Designing a Minibinder for a Spectrin PH Domain

The binder covers a surface formed by a short strand, neighbouring loops and one face of a helix on the PH domain of human spectrin beta chain, non-erythrocytic 2. All structures and binding outcomes here come from computer prediction, and none has been measured experimentally.

Target sequence: QEQMEGMLCRKQEMEAFGKKAANRSWQNVYCVLRRGSLGFYKDAKAASAGVPYHGEVPVSLARAQGSVAFDYRKRKHVFKLGLQDGKEYLFQAKDEAEMSSWLRVVNAAIA

Starting binder: QLSPYDLLLRFIDRNRRATRAELERAFQRALRRIGDPRDAALYRFYYGFYVQQRDARRARRAAQ

Modelled complex:
């Protein structure tokens, strides 16, 4: 099973049903990919303690799409995650290697 | 000097008006110029996402 975790900078573009997100700012979030779901936490300590970021439950990657965010040019190393329910997130990795690693693991978890 | 990601962004900007066939030929030429096998593999990885996104965008416009 595909697993990965680490800090990313996250921006929510769309809420479920394709509505623009109310808070579309960039925020540092500790991401944990396990068992086909992506969980969000304030940091590694919160992840270990099972304390979710702002009460957010893990999102399912079932029928999601992970891709490079070629149209978003304001930051480098940004990838996009589109969920089945219409939610969309952008994630910024610290470098190209981290971005490609996340994309490979995310898409393997989707497949 | 430029990373595979930066090379692909430049490739995209230079080929916005290319047909699918022209795009594929231009991609193969660009790929052959990348000497490092790891860089070439990464460049091809990014290109796959670009083609998928390009095809999806064109399909949506044709359906409207």
């Amino acid at each position: 099973q595909e697993q990965m975790e680490g800090m990313l900078c996250r921006k929510q573009e769309m809420e479920a049903f394709g509505k623009k997100a109310a808070n579309r700012s960039w925020q540092n979030v500790y991401c944990v990919l396990r068992r086909g779901s992506l969980g969000f936490y304030k940091d590694a300590k919160a992840a270990s303690a099972g304390v979710p970021y702002h009460g957010e439950v893990p999102v399912s990657l079932a029928r999601a799409q992970g891709s490079v965010a070629f149209d978003y040019r304001k930051r480098k190393h940004v990838f996009k995650l589109g969920l089945q329910d219409g939610k969309e997130y952008l994630f910024q990795a610290k470098d190209e290697a981290e971005m490609s690693s996340w994309l490979r693991v995310v898409n393997a978890a989707i497949a | 000097q430029l990373s595979p990601y930066d090379l692909l962004l430049r490739f995209i900007d230079r080929n916005r008006r290319a047909t699918r066939a022209e795009l594929e030929r231009a991609f193969q030429r660009a790929l052959r110029r990348i000497g490092d096998p790891r860089d070439a593999a990464l460049y091809r990885f990014y290109y796959g996402f670009y083609v998928q996104q390009r095809d999806a965008r064109r399909a949506r416009r044709a359906a409207q």

Each step mutates the working design, the best binder so far, and is carried forward only where stated. Residues numbered up to 64 below are the binder's; higher numbers are the target's.

Step 1. What does A30E+Y46F+F49E do? Ala30 has no stable target contact. Tyr46 touches target Val68, Glu96 and Met99, hydrogen-bonding to Glu96, while Phe49 lies against Ser67, Val68, Phe70 and Leu103.

Prediction: The modelled interaction gets stronger, and this becomes the working design. Phe46 keeps its neighbours without the hydrogen bond. Glu49 touches Val68 and Phe70 and hydrogen-bonds to the Val68 backbone, suggesting that this strand suits a polar partner, though no mutation is isolated.

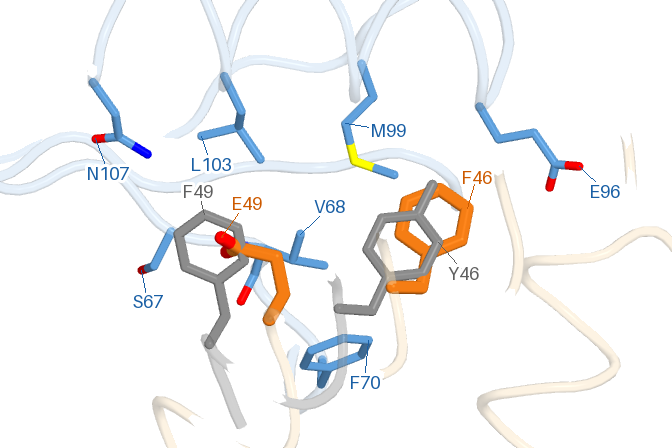
F49E and Y46F near target Val68, Phe70 and Glu96, with old side chains gray, new ones orange and target residues blue. In every panel, a dashed line is a polar contact in that particular model; only those that persist from model to model count as bonds in the text.

Step 2. How does Y5F+F46L fare? Tyr5 and Phe46 both contact target Val68, Glu96 and Met99; Tyr5 also reaches Phe70 and His77.

Prediction: A large predicted loss. Phe5 exchanges Val68 and Phe70 for Lys76, and Leu46 only grazes the target. Leucine may be too small to replace the ring.

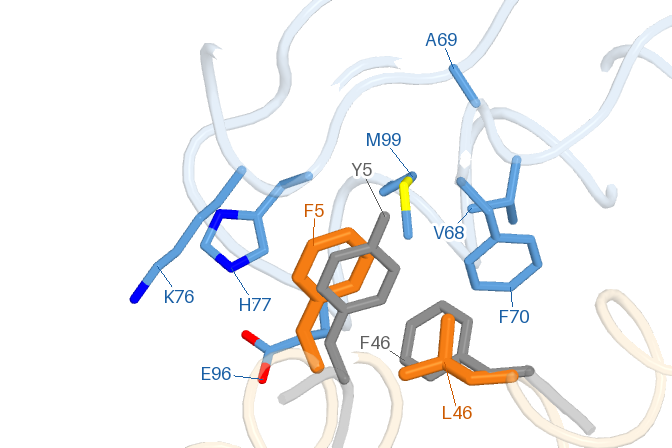
Y5F and F46L near target Val68, His77 and Met99.

Step 3. What follows from R16H+Y50F+Q53L? Arg16 has no lasting contact, Tyr50 and Gln53 touch target Phe70, and Gln53 hydrogen-bonds to the Val68 backbone.

Prediction: The modelled interaction weakens. Phe50 and Leu53 still meet Phe70, but leucine's side chain cannot hydrogen-bond, and Glu49 loses its bond too. Losing both links to Val68 probably matters.

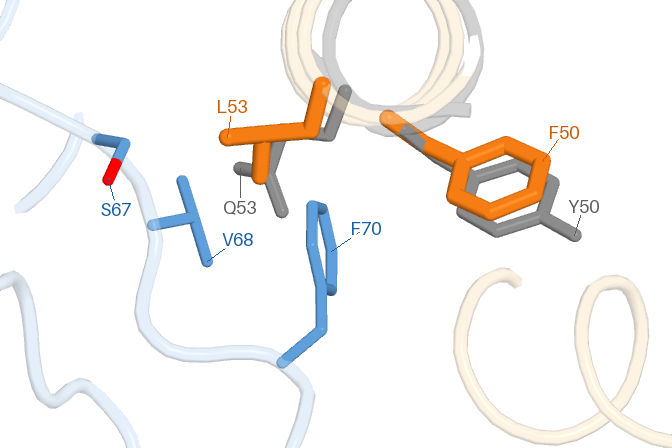
Q53L and Y50F beside target Ser67, Val68 and Phe70.

Step 4. What about P4H+F46N? Pro4 rests against target Glu96, and Phe46 against Val68, Glu96 and Met99.

Prediction: The predicted loss is large, and the binder cannot be placed reliably. Small, polar asparagine plausibly suits the greasy valine and methionine poorly.

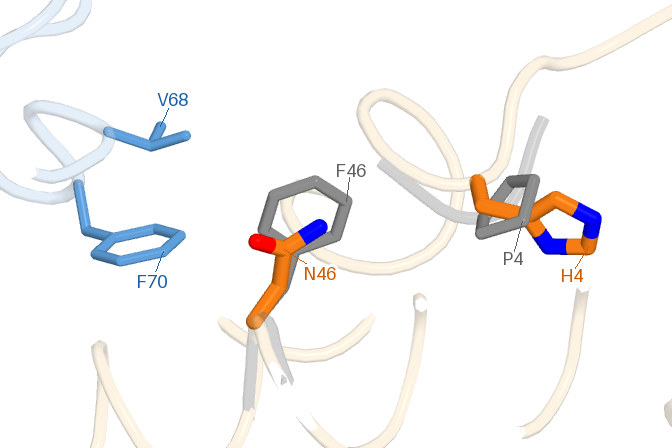
F46N and P4H with target Val68 and Phe70, the old binder overlaid on the new pose.

Step 5. How does S3Y+Y5W+F46K compare? Ser3 hydrogen-bonds to target Glu96, while Tyr5 and Phe46 share Val68 and Met99.

Prediction: The modelled interaction is far weaker, with no trustworthy placement. Burying lysine's charge or crowding in larger rings could be responsible.

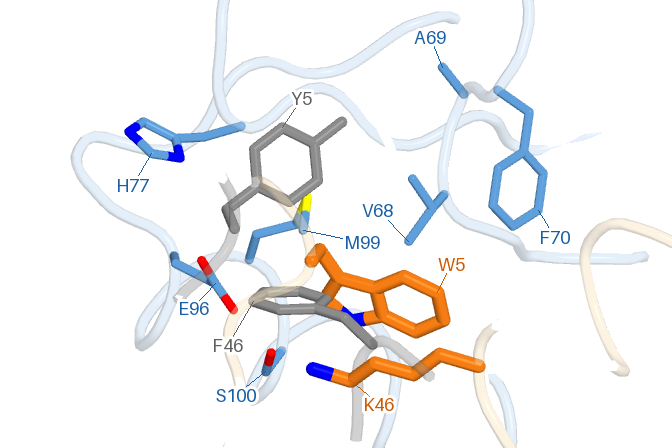
Y5W and F46K near target Val68, Glu96 and Met99.

Step 6. What happens with F46Y+E49F, which restores two starting residues? Phe46 touches target Val68, Glu96 and Met99, and Glu49 bonds to the Val68 backbone.

Prediction: A predicted loss. Tyr46 regains its hydrogen bond to Glu96, while Phe49 meets Ser67, Val68 and Leu103 without bonding to the backbone. Since Glu30 stays, the Phe46 and Glu49 pair appears useful in its own right.

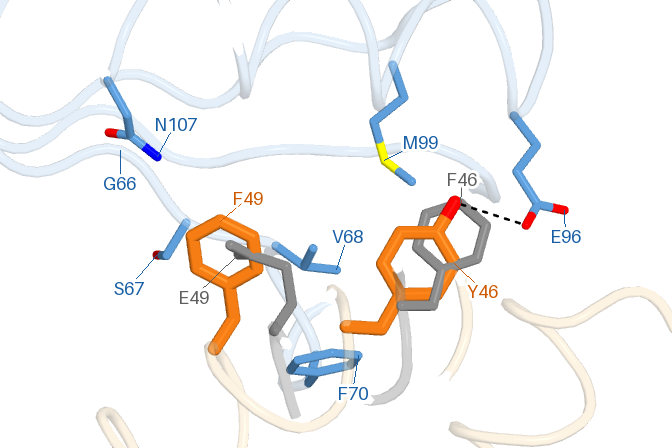
E49F and F46Y near target Ser67, Val68 and Glu96.

Step 7. What does D39R+R54L do? Both residues sit in the binder's third helix without consistently touching the target.

Prediction: There is a slight predicted gain, and both mutations join the working design. Neither new residue makes a stable contact, so the interface offers no explanation.

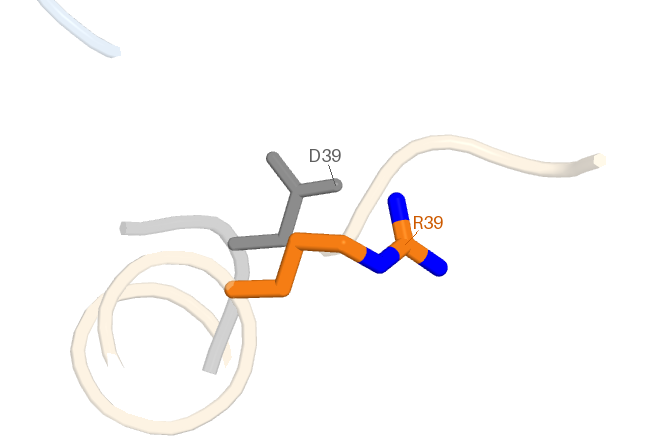
D39R, with no target residue near enough to draw.

Step 8. How does P4Y+Y50W fare? Pro4 leans on target Glu96, and Tyr50 on Phe70.

Prediction: The modelled interaction gets weaker. Tyr4 makes a backbone hydrogen bond to Glu96 and Trp50 retains Phe70, but packing is lost between Tyr5 and Glu96 and between Phe46 and Val68. Added bulk may displace these neighbours.

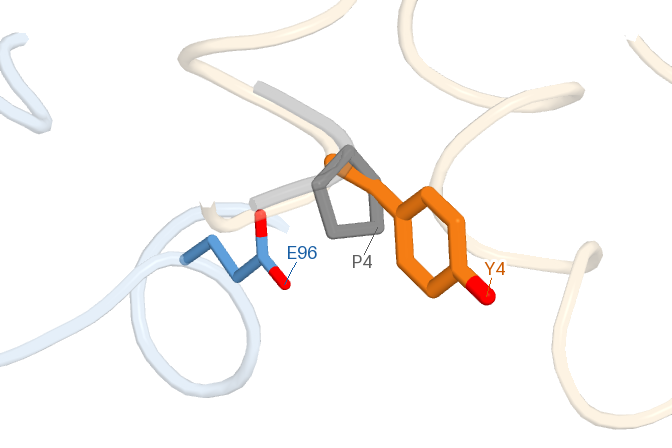
P4Y beside target Glu96.

Step 9. What comes of P4K+D13T? Pro4 touches target Glu96, and Asp13 forms a salt bridge with Arg73.

Prediction: A loss is predicted. Lys4 makes a backbone hydrogen bond to Glu96 but no salt bridge. Neither Thr13 nor Leu9 holds Arg73, so removing the negative charge may loosen the grip on that loop.

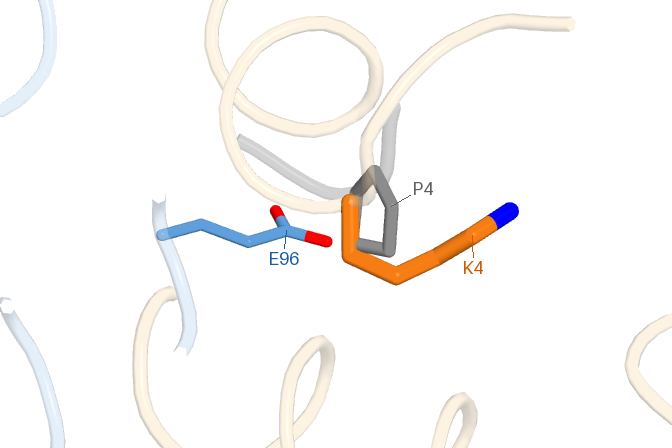
P4K beside target Glu96.

Step 10. And P4G+Y43F? Pro4, early in the first helix, meets target Glu96; Tyr43 has no regular target partner.

Prediction: The modelled interaction weakens. Gly4 makes a backbone bond to Glu96 and Phe43 stays unengaged, while Tyr5 leaves Val68 and Phe70, and Leu9 leaves Arg73. Flexible glycine may unsettle the helix.

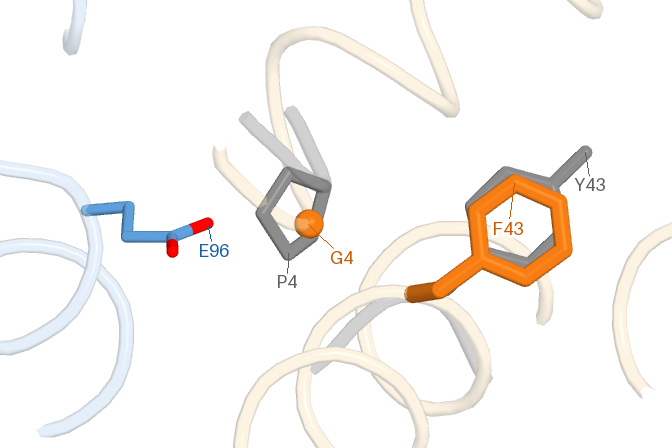
P4G and Y43F with target Glu96.

Step 11. What is the effect of L8R+L9R? Leu8 lies against target Phe70, and Leu9 against Arg73.

Prediction: A large predicted loss follows. Arg8 still reaches Phe70, but Arg9 puts positive charge beside Arg73, and Tyr5 slips off Val68 and Phe70. Repulsion is a likely contributor.

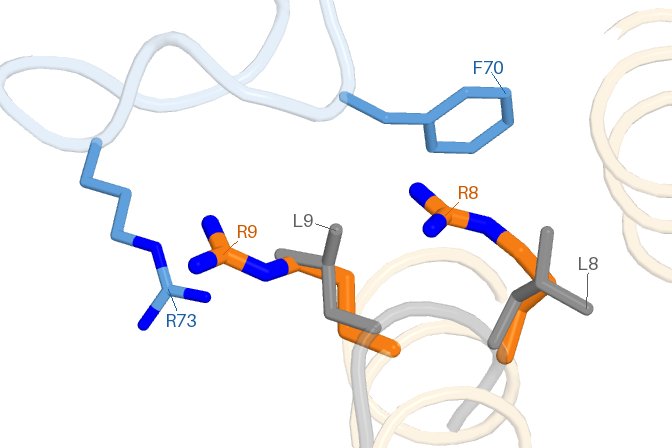
L9R and L8R near target Phe70 and Arg73.

Step 12. How does S3Y+P4H compare? In the working design, Ser3 just brushes target Glu96 and Pro4 rests against it.

Prediction: The modelled interaction gets much weaker. Tyr3 remains marginal, and although His4 hydrogen-bonds to Glu96, Tyr5 and Leu42 lose their packing there and Phe46 leaves Val68. Larger residues at this end may disturb the wider fit.

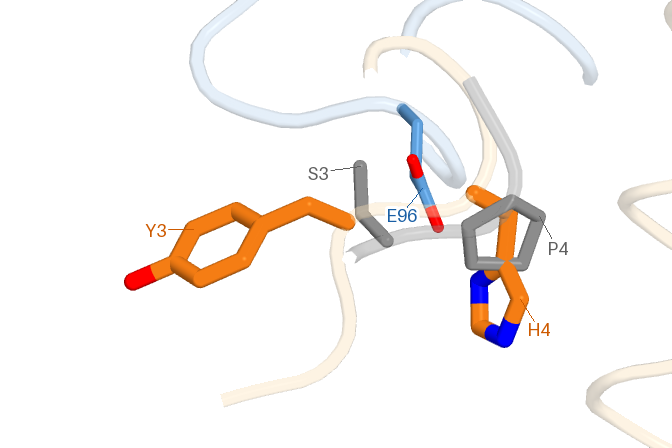
P4H and S3Y beside target Glu96.

Step 13. What does D13Y+F45E do? Asp13 pairs with target Arg73, and Phe45 covers Ser100 and Arg104 on the target helix.

Prediction: The predicted loss is large. Tyr13 only skims Arg73, and Glu45 finds no lasting partner, not even Arg104. The binder probably suffers from losing two separate anchors.

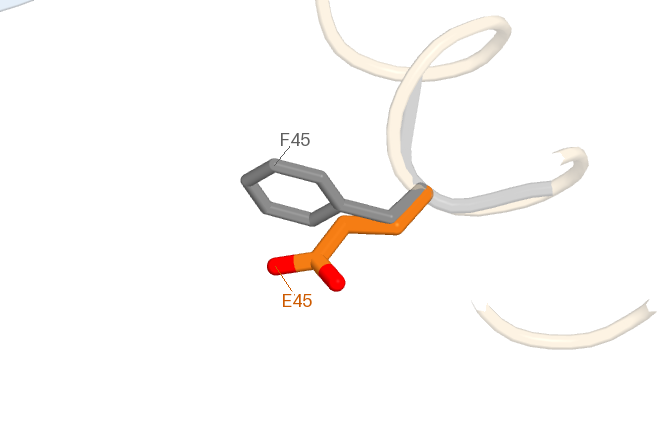
F45E, with the old binder overlaid on the new pose and no target residue near enough to draw.

Step 14. What about I12W+E49N? Ile12 and Glu49 both touch target Phe70, and Glu49 bonds to the Val68 backbone.

Prediction: A much weaker modelled interaction. Trp12 keeps Phe70 and Asn49 keeps the backbone bond, but Asn49 and Tyr5 lose Phe70, and Leu9 shifts onto it from Arg73. Tryptophan's bulk or asparagine's shorter reach may rearrange this cluster.

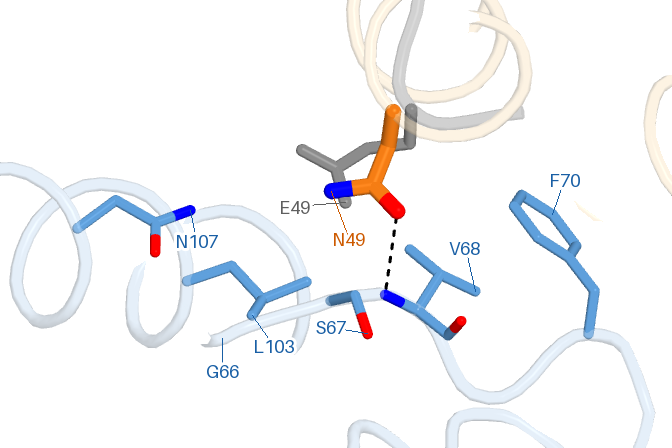
E49N near target Ser67, Val68 and Phe70.

Step 15. How does P4N+Y5H+F46Y fare? All three existing residues touch target Glu96, and both rings also meet Val68 and Met99.

Prediction: A large loss is predicted, with the binder's position uncertain. Tyr46 permits a defined interface in step 6, so suspicion falls more on the first helix, where histidine offers less hydrophobic surface than tyrosine.

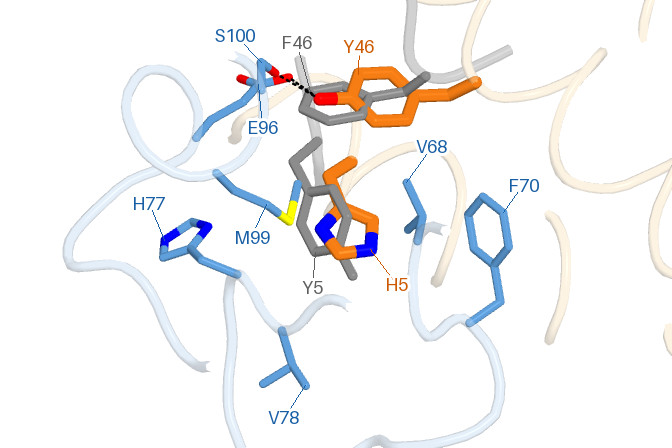
Y5H and F46Y near target Val68, Glu96 and Met99.

Step 16. What follows from P4A+V51A? Pro4 touches target Glu96, while Val51 has no stable target contact.

Prediction: The modelled interaction gets stronger, and both mutations enter the working design. Ala51 stays off the target. Ala4 makes a backbone hydrogen bond to Glu96, but so do several losing replacements. Alanine may help by being both small and helix-friendly, though its effect cannot be separated from V51A.

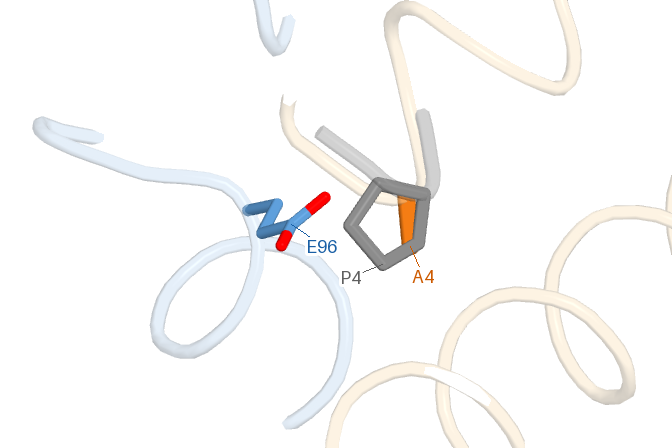
P4A beside target Glu96.

Step 17. What does F27Y+R61E do? Neither Phe27, in the second helix, nor Arg61, in the third, steadily engages the target.

Prediction: Predicted binding is essentially unchanged, and the working design stays as it is. The new residues likewise make no lasting contact.

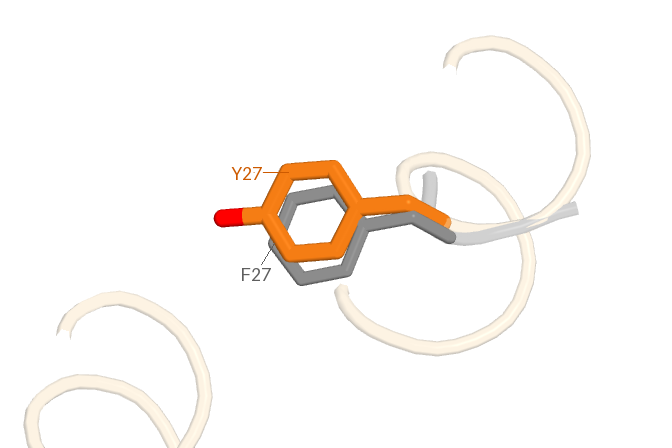
F27Y, with no target residue near enough to draw.

The best design overall comes from step 16 and carries P4A+A30E+D39R+Y46F+F49E+V51A+R54L. It shows a large predicted gain over the start, with a confidently modelled interface.

Final binder: QLSAYDLLLRFIDRNRRATRAELERAFQRELRRIGDPRRAALYRFFYGEYAQQLDARRARRAAQ

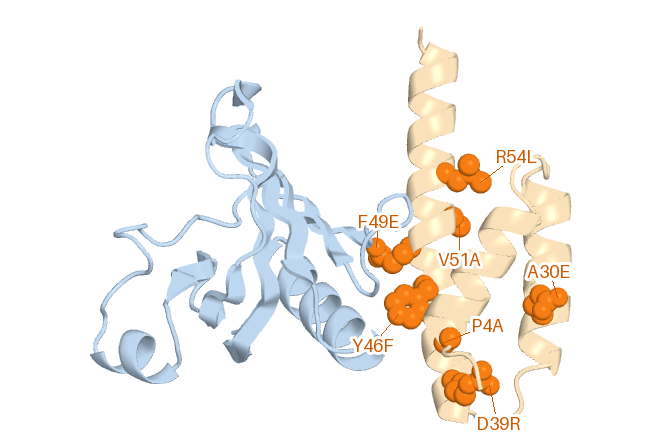
The final complex, with the target pale blue, the binder pale orange and side chains that differ from the start as orange spheres.

The predictions favor an aromatic centre, with binder Tyr5 spanning target Val68, Phe70, His77, Glu96 and Met99, and Phe45 and Phe46 lying on the target helix alongside Leu42. Hydrophobic Leu8, Ile12 and Tyr50 surround target Phe70. Long polar side chains at binder positions 49 and 53 bond to the Val68 backbone, while acidic Asp6 and Asp13 pair with target Lys76 and Arg73. At position 4, alanine appears to fit best among the residues tried.

Because the mutations come in groups, the warnings are inferences. The predictions favor avoiding bulk at binder positions 3, 4 and 12, glycine at 4, replacements for Tyr5, positive charge at 9 facing Arg73, and loss of the rings at 45 and 46.